Researcher: Which surface of the target does the binder cover?

Modeller: The target is a PqqD family protein from a Gammaproteobacteria bacterium. The 77-residue minibinder covers a helical face, where leucines lie among polar side chains, and reaches onto neighbouring strands. None of these binders has been made or assayed, so the structures and binding effects are all predictions.

Researcher: The target sequence is MNFEAHPDLPSVAVPIRDNSHNIKRLPCCLYLEDEDGKTLIKLNDSSSLIWSLCTGEHNVGEIIGLLEESYPDAKDVISKDVYRVLDEFVSEEIITLDNA

The starting binder is NNKSPYGSGGSKLYKKILSLLSKADSYSKDGKVSKSNLKKLYKRLEKLKKKAKKSKSKEVKVLIKYAEVMVDAFKNN

A model of the two together, with the target as the first chain:
Amino acid sequence: MNFEAHPDLPSVAVPIRDNSHNIKRLPCCLYLEDEDGKTLIKLNDSSSLIWSLCTGEHNVGEIIGLLEESYPDAKDVISKDVYRVLDEFVSEEIITLDNA
Amino acid sequence: NNKSPYGSGGSKLYKKILSLLSKADSYSKDGKVSKSNLKKLYKRLEKLKKKAKKSKSKEVKVLIKYAEVMVDAFKNN
Repeated sequence: MNFEAHPDLPSVAVPIRDNSHNIKRLPCCLYLEDEDGKTLIKLNDSSSLIWSLCTGEHNVGEIIGLLEESYPDAKDVISKDVYRVLDEFVSEEIITLDNA
Repeated sequence: NNKSPYGSGGSKLYKKILSLLSKADSYSKDGKVSKSNLKKLYKRLEKLKKKAKKSKSKEVKVLIKYAEVMVDAFKNN
């Protein structure tokens, strides 16, 4: 019953990376850039990991499940991180959501 | 140290993917990797991706996707 459900980001939504952006890696982070080279968003390690799973293959609930199974010691933080990060990705328009 | 953001896995294949990430960082200078070294990274990545498709390990399937993104980030050097 107490599953977190966001009105704009339901667990059945399927996040898909927008691959139109340039990506620059530095030791601390990834930078996503627009066509003119302007930085749109900076991704830390956890945001980069979550973004890497936005392939269209998994819905939000499945992404959370994969991460919780893969990293059981981080189970208490993963769900919150995923929703927070995906909300930011939608707001910055670096992913789209497929609710089919 | 290029551990995954949520900790490290233990399988042999998982550790090979971590090794690729460590190698990518060692090739990088100010976020740039030479075309020759980038070609070496992609060759290693493709071998690991093929093994990861056959793996039943969820941590491997997660980490290989992360590794793809990290290597692809050097395309615009």

What happens when the binder's Tyr66 goes to Asn?

Modeller: Tyr66, in helix 3, rests against the target's Ser48 and Leu49. The modelled interface deteriorates, and the starting design remains the running best. The mutant cannot be placed reliably on the target, so its contacts are unknown. A small polar amide probably cannot cover the surface that the ring does.

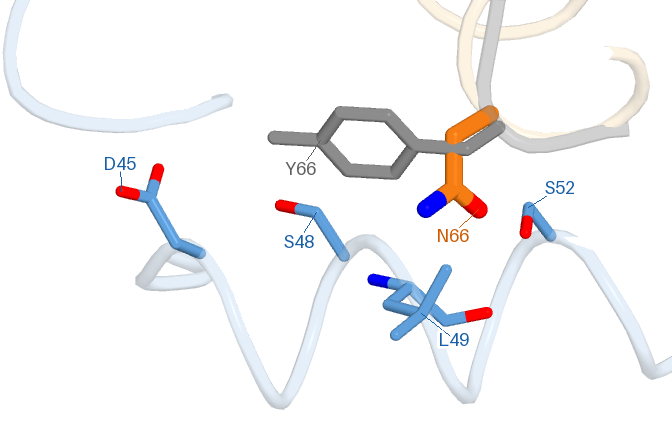
Tyr66 to Asn, laid onto the earlier pose, with the old side chain gray, the new one orange and the target's Asp45, Ser48, Leu49 and Ser52 blue. Each close-up shows one of several predicted models, with close polar atoms joined by dashes; the discussion ignores those that don't recur across predictions.

Researcher: What about Asn2 to Ser?

Modeller: This binder loop residue has no lasting contact with the target. The modelled interface is essentially unchanged, and the edit is not kept. Serine finds no stable partner either, which may explain the indifference.

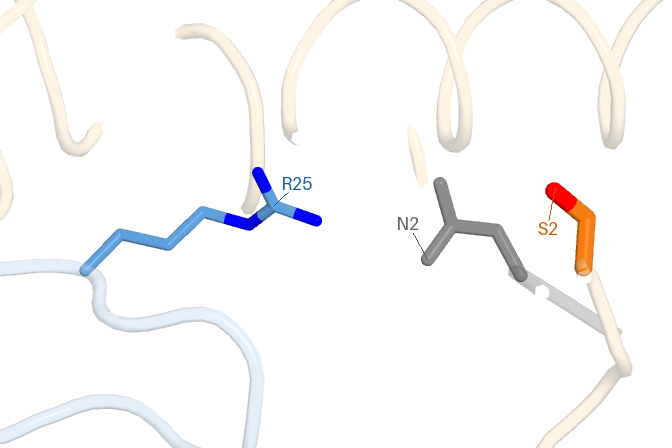
Asn2 to Ser, with the target's Arg25.

Researcher: And Met70 to Leu?

Modeller: Met70, in the binder's helix 3, lies against the target's Arg25 and Leu30. The modelled interface holds about level, so methionine stays. Leucine touches the same residues, although the binder's Val69 loses the target's Trp51. Either hydrophobic side chain seems adequate in this design.

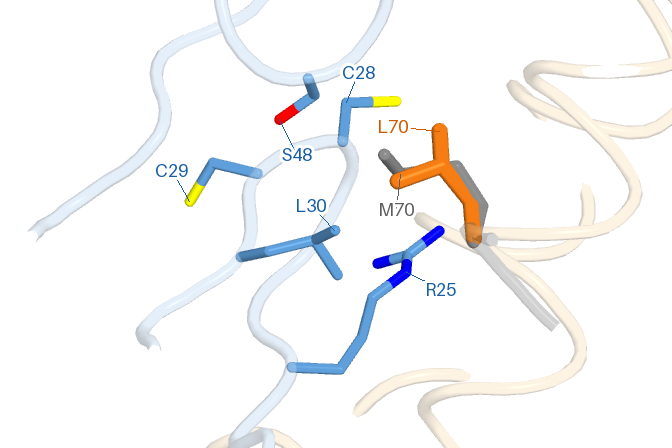
Met70 to Leu, with the target's Arg25, Cys28, Cys29, Leu30 and Ser48.

Researcher: How does Lys65 to Pro fare?

Modeller: From helix 3, Lys65 touches the target's Ser52 and Leu53 and forms a salt bridge with its Glu57. The modelled interface improves greatly, making this mutant the running best. Proline keeps Ser52 and Leu53 but gives up the salt bridge. It usually disrupts helices, yet here its compact, rigid ring may favor a shape that fits the target. The contacts alone do not explain the gain.

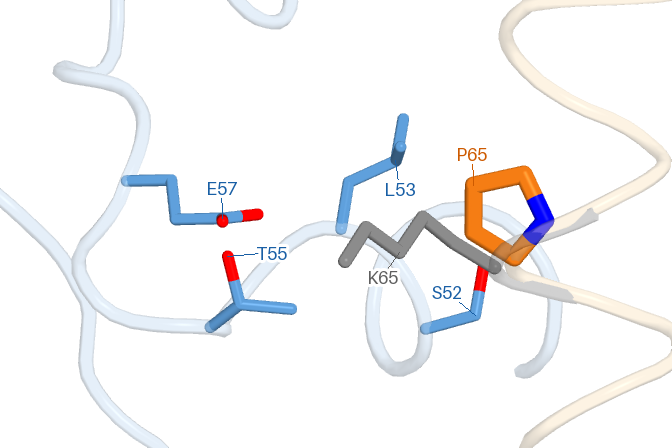
Lys65 to Pro, with the target's Ser52, Leu53, Thr55 and Glu57.

Researcher: What comes of Lys58 to Tyr together with Tyr66 to Leu?

Modeller: Both are in helix 3. In the running best, Lys58 makes a backbone hydrogen bond to the target's Ser70, while Tyr66 makes one to its Ser52 and touches Ser48 and Leu49. The modelled interface deteriorates sharply, and both edits are dropped. Tyr58 lies against the target's Leu66 and Glu69 without the hydrogen bond. The new leucine retains the old tyrosine's partners but may cover them less well than a ring. Either edit could be responsible.

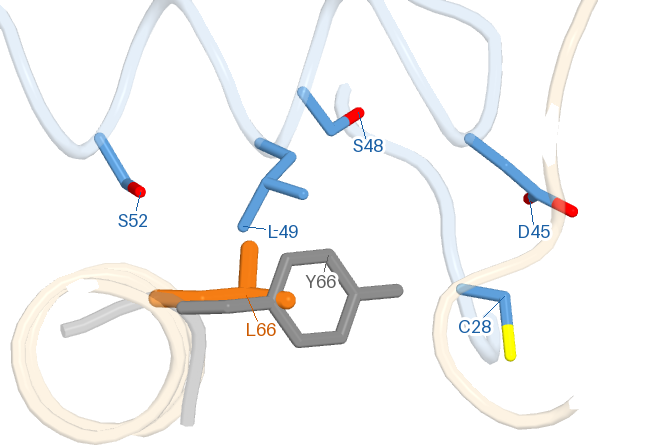
Tyr66 to Leu, with the target's Cys28, Asp45, Ser48, Leu49 and Ser52.

Researcher: And Glu59 to Met with Tyr66 to Met?

Modeller: Glu59, also in helix 3, hydrogen-bonds to the target's Tyr71, and Tyr66 still meets its Ser48, Leu49 and Ser52. This pair brings a large deterioration in the modelled interface and is discarded. No dependable bound arrangement emerges. Losing the ring is a plausible cause, since asparagine and leucine there also accompany setbacks, but the Glu59 edit may contribute.

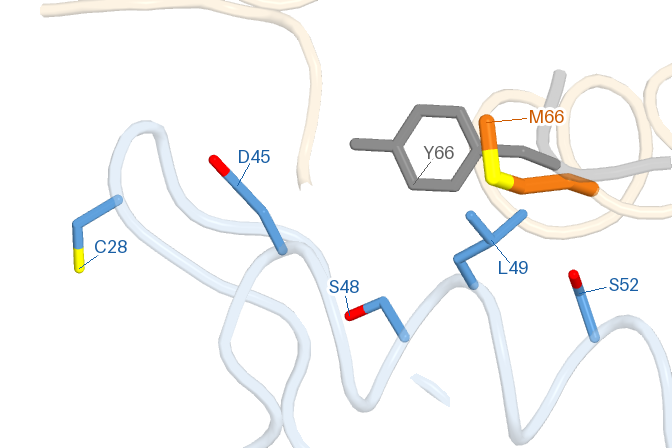
Tyr66 to Met, with the target's Cys28, Asp45, Ser48, Leu49 and Ser52.

Researcher: What does Leu18 to Val do?

Modeller: Leu18 sits in the binder's helix 1, without a persistent target contact. The modelled interface deteriorates, so leucine stays. Valine has no such contact either, leaving the result unexplained. Being smaller and less suited to helices, it may support the binder's own fold less well.

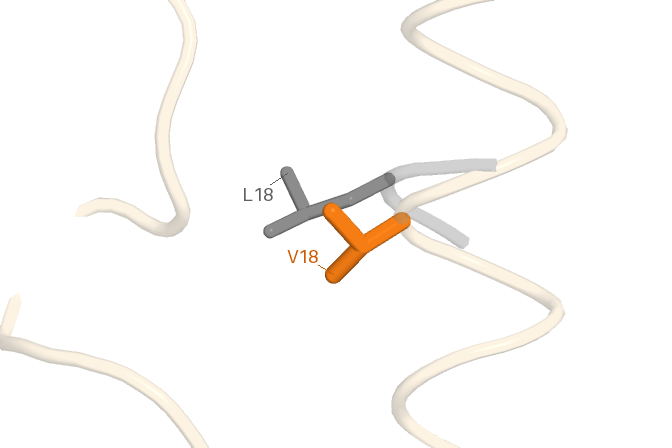
Leu18 to Val, with the old binder laid onto the new pose and no target residue near enough to draw.

Researcher: Suppose Asn2 to Ser comes with Lys58 to Ser?

Modeller: Asn2 still lacks a regular partner, and Lys58 has its backbone hydrogen bond to the target's Ser70. The modelled interface improves, and both edits enter the running best. Ser58 keeps that bond, adds another to Ser70 and touches the target's Leu66 and Glu69. Elsewhere, the binder's Asp30 gains a salt bridge to the target's Lys24, Pro5 reaches its Tyr71 and Glu59 makes a backbone bond to its Ser70, while Pro65 loses its Leu53. Ser2 remains unengaged and is neutral alone in the earlier design, so the small hydroxyl side chain of Ser58 is the likelier cause.

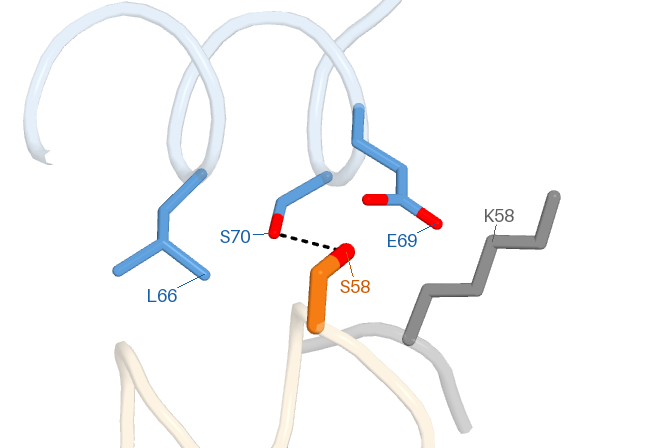
Lys58 to Ser, with the old binder laid onto the new pose and the target's Leu66, Glu69 and Ser70.

Researcher: How about Leu21 to Ile plus Val62 to Ile?

Modeller: Leu21, in helix 1, leans on the target's Arg25, and Val62, in helix 3, sits among its Leu49, Leu66 and Leu67. Here the modelled interface deteriorates badly, and neither edit is kept. Ile62 meets the target's Leu53, Leu66 and Tyr71, while Ile21 lets go of Arg25. The binder also loses the Asp30 salt bridge, Asp25's contact with the target's Pro27 and Pro5's with its Tyr71. Branching near the backbone at position 21 may unsettle the hold on the strands, though the edits are not separated.

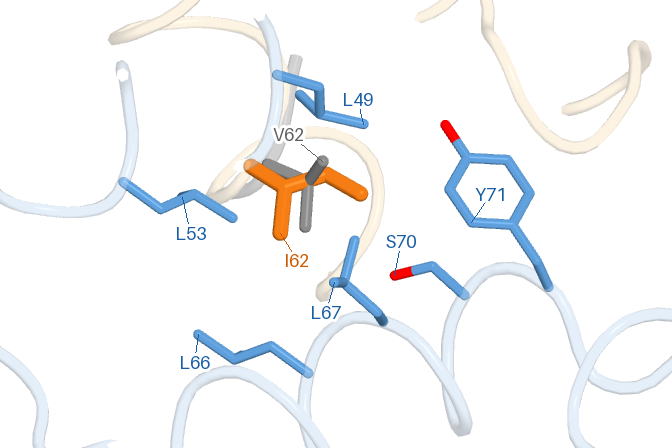
Val62 to Ile, with the target's Leu49, Leu53, Leu66, Leu67 and Tyr71.

Researcher: What follows from Tyr6 to Phe and Pro65 to Ala?

Modeller: The binder's loop residue Tyr6 contacts the target's Ser46, Leu49, Tyr71, Ala74 and Ile78, and Pro65 contacts its Ser52. The modelled interface deteriorates steeply, so the running best stands. Phe6 trades the target's Ala74 for Leu67, and Ala65 only grazes its Ser52 and Leu53. The binder's Glu59 gains contacts, but its Lys61 and Val62 leave the target's Leu66, and the Asp30 bridge breaks. The missing hydroxyl, the lost rigidity of proline or both could matter.

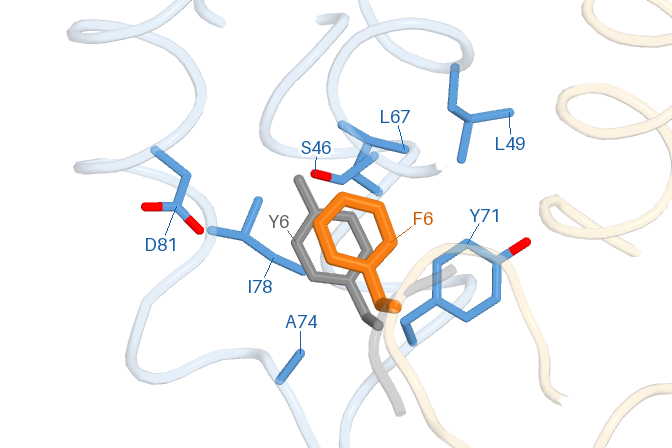
Tyr6 to Phe, with the target's Ser46, Leu49, Leu67, Tyr71, Ala74, Ile78 and Asp81.

Researcher: And Leu21 to Trp?

Modeller: Leu21 rests on the target's Arg25. With tryptophan the modelled interface deteriorates, and leucine is retained. Trp21 still reaches Arg25, but the Asp30 bridge and Pro5's contact with the target's Tyr71 disappear. The bulky ring may shift how the binder sits.

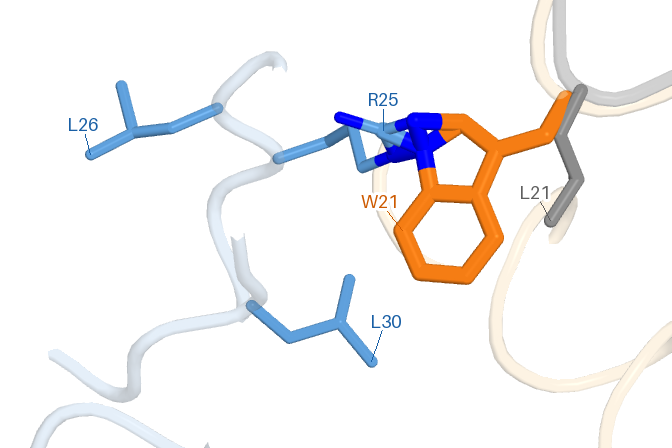
Leu21 to Trp, with the target's Arg25, Leu26 and Leu30.

Researcher: What about Ser8 to Asn alongside Met70 to Leu?

Modeller: Ser8, in a binder loop, just brushes the target's Asp73, while Met70 covers its Arg25 and Leu30. The modelled interface deteriorates, and the mutant is set aside. Asn8 has no consistent partner, and Leu70 keeps only Leu30. The binder's Pro5, Leu21 and Asp25 lose the target's Tyr71, Arg25 and Pro27, respectively. Since Leu70 is neutral in the starting design, either Asn8 is costly or leucine suits this later design less well.

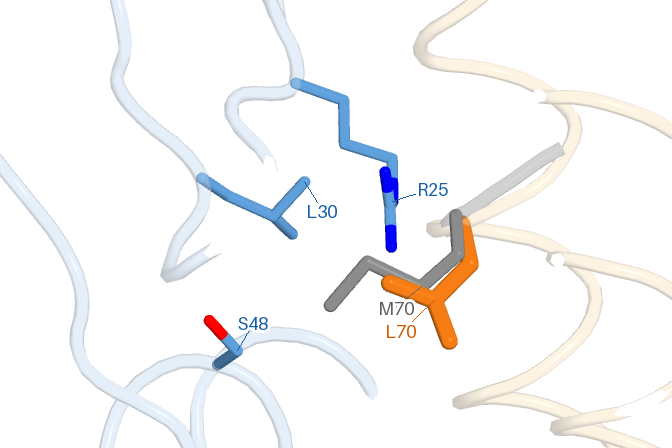
Met70 to Leu, with the target's Arg25, Leu30 and Ser48.

Researcher: How do Glu59 to Arg and Lys61 to Leu turn out?

Modeller: In helix 3, Glu59 has a backbone hydrogen bond to the target's Ser70, and Lys61 touches its Leu66. The modelled interface deteriorates severely, so neither is carried forward. Both new residues keep those partners, and Val62 gains the target's Leu53. However, the binder's Ser4 slips off the target's Tyr71, and Pro5 off its Asp45 and Leu49. The altered charges may displace that loop, but neither edit can be singled out.

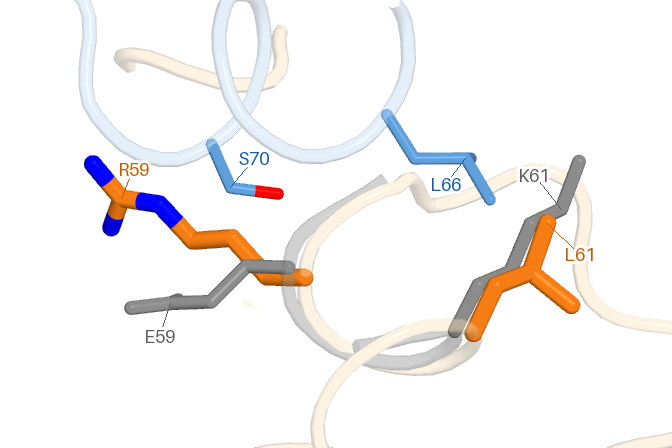
Lys61 to Leu and Glu59 to Arg, with the target's Leu66 and Ser70.

Researcher: What happens with Pro5 to Ile and Val62 to Ile?

Modeller: Pro5, in the loop, touches the target's Asp45, Leu49 and Tyr71, and Val62 touches its Leu49, Leu66 and Leu67. The modelled interface improves, and this mutant becomes the running best. Ile5 meets the target's Asp45, Ser46 and Leu49, while Ile62 keeps valine's partners and adds Leu53 and Tyr71. The binder's Tyr6 loses the target's Leu49, and Ser58 loses its backbone bond. Fuller hydrophobic packing probably helps, but Ile62 also appears in the setback with Ile21, so it does not guarantee a gain.

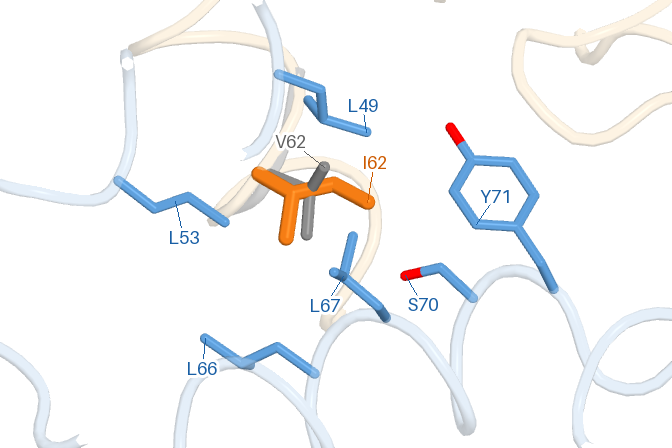
Val62 to Ile, with the target's Leu49, Leu53, Leu66, Leu67, Ser70 and Tyr71.

Researcher: And Gly31 to Gln with Ala73 to Tyr?

Modeller: Gly31, in a binder loop, skims the target's Lys24, Arg25 and Leu26, and Ala73, in helix 3, sits against its Ile23 and Arg25. The modelled interface deteriorates greatly, and both edits are left behind. Gln31 holds no contact, and Tyr73 swaps Arg25 for Lys24. The binder's Pro65 and Val69 gain contacts, but its Leu21, Asp25 and Asp30 lose the target's Arg25, Pro27 and Lys24, respectively. Extra bulk at either site may push the binder off the strands.

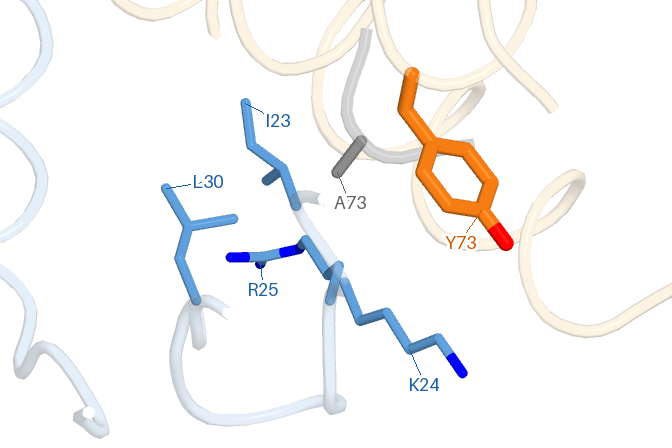
Ala73 to Tyr, with the target's Ile23, Lys24, Arg25 and Leu30.

Researcher: What about Ser4 to Leu with Phe74 to Trp?

Modeller: The loop's Ser4 touches the target's Tyr71, and Phe74, in helix 3, lies on its Arg25. A large deterioration of the modelled interface follows, leaving the running best in place. Leu4 loses Tyr71. Trp74 keeps Arg25, which the binder's Asn77 now also engages, but Leu21 loses it. The Asp30 bridge and Ile62's contact with the target's Leu53 also go. Either larger side chain might disturb the fit.

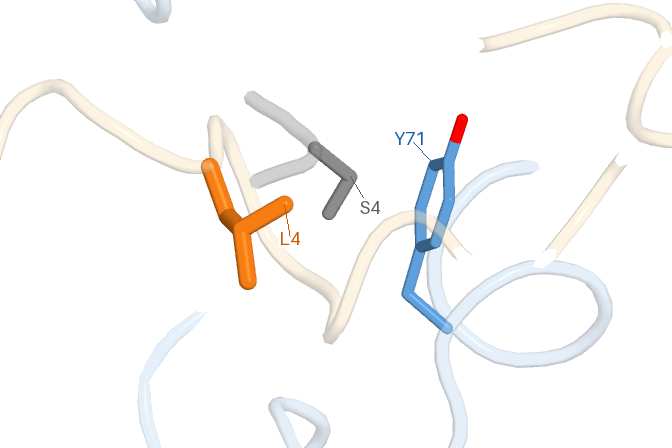
Ser4 to Leu, with the target's Tyr71.

Researcher: Which design is best overall?

Modeller: It carries Asn2 to Ser, Pro5 to Ile, Lys58 to Ser, Val62 to Ile and Lys65 to Pro. Its modelled interface is much improved over the start and is predicted with confidence.

Its sequence is NSKSIYGSGGSKLYKKILSLLSKADSYSKDGKVSKSNLKKLYKRLEKLKKKAKKSKSSEVKILIPYAEVMVDAFKNN

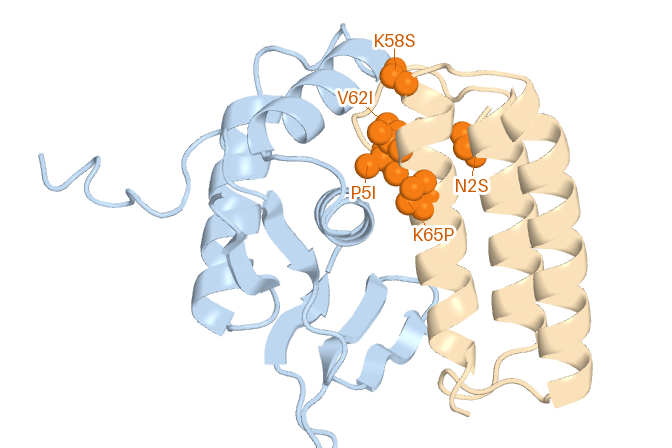
The whole final complex, with the target pale blue, the binder pale orange and side chains that differ from the start as orange spheres.

Researcher: What does this target want from a binder?

Modeller: On the helical face, the predictions favor hydrophobic cover of the target's Leu49, Leu53, Leu66 and Leu67, supplied by the binder's Ile62 together with Ile5. They favor proline at binder position 65, the clearest single gain, a tyrosine ring at 66, and probably a small hydrogen-bonding residue at 58, beside the target's Ser70. The binder's Tyr6 adds ring contacts and a hydrogen bond to the target's Asp81.

On the strands, they favor surrounding the target's Arg25 with the binder's nonpolar Leu21, Met70, Ala73 and Phe74, while the acidic Asp25 and Asp30 pair with the target's Arg25 and Lys24.

They disfavor asparagine at binder position 66, valine at 18 and tryptophan at 21. Paired edits also suggest caution with added bulk at 4, 31, 73 and 74, and with charge changes at 59 and 61. Several unsuccessful mutants keep their local contacts while losing distant ones, so the predictions favor side chains that let the binder hold the helices and strands together.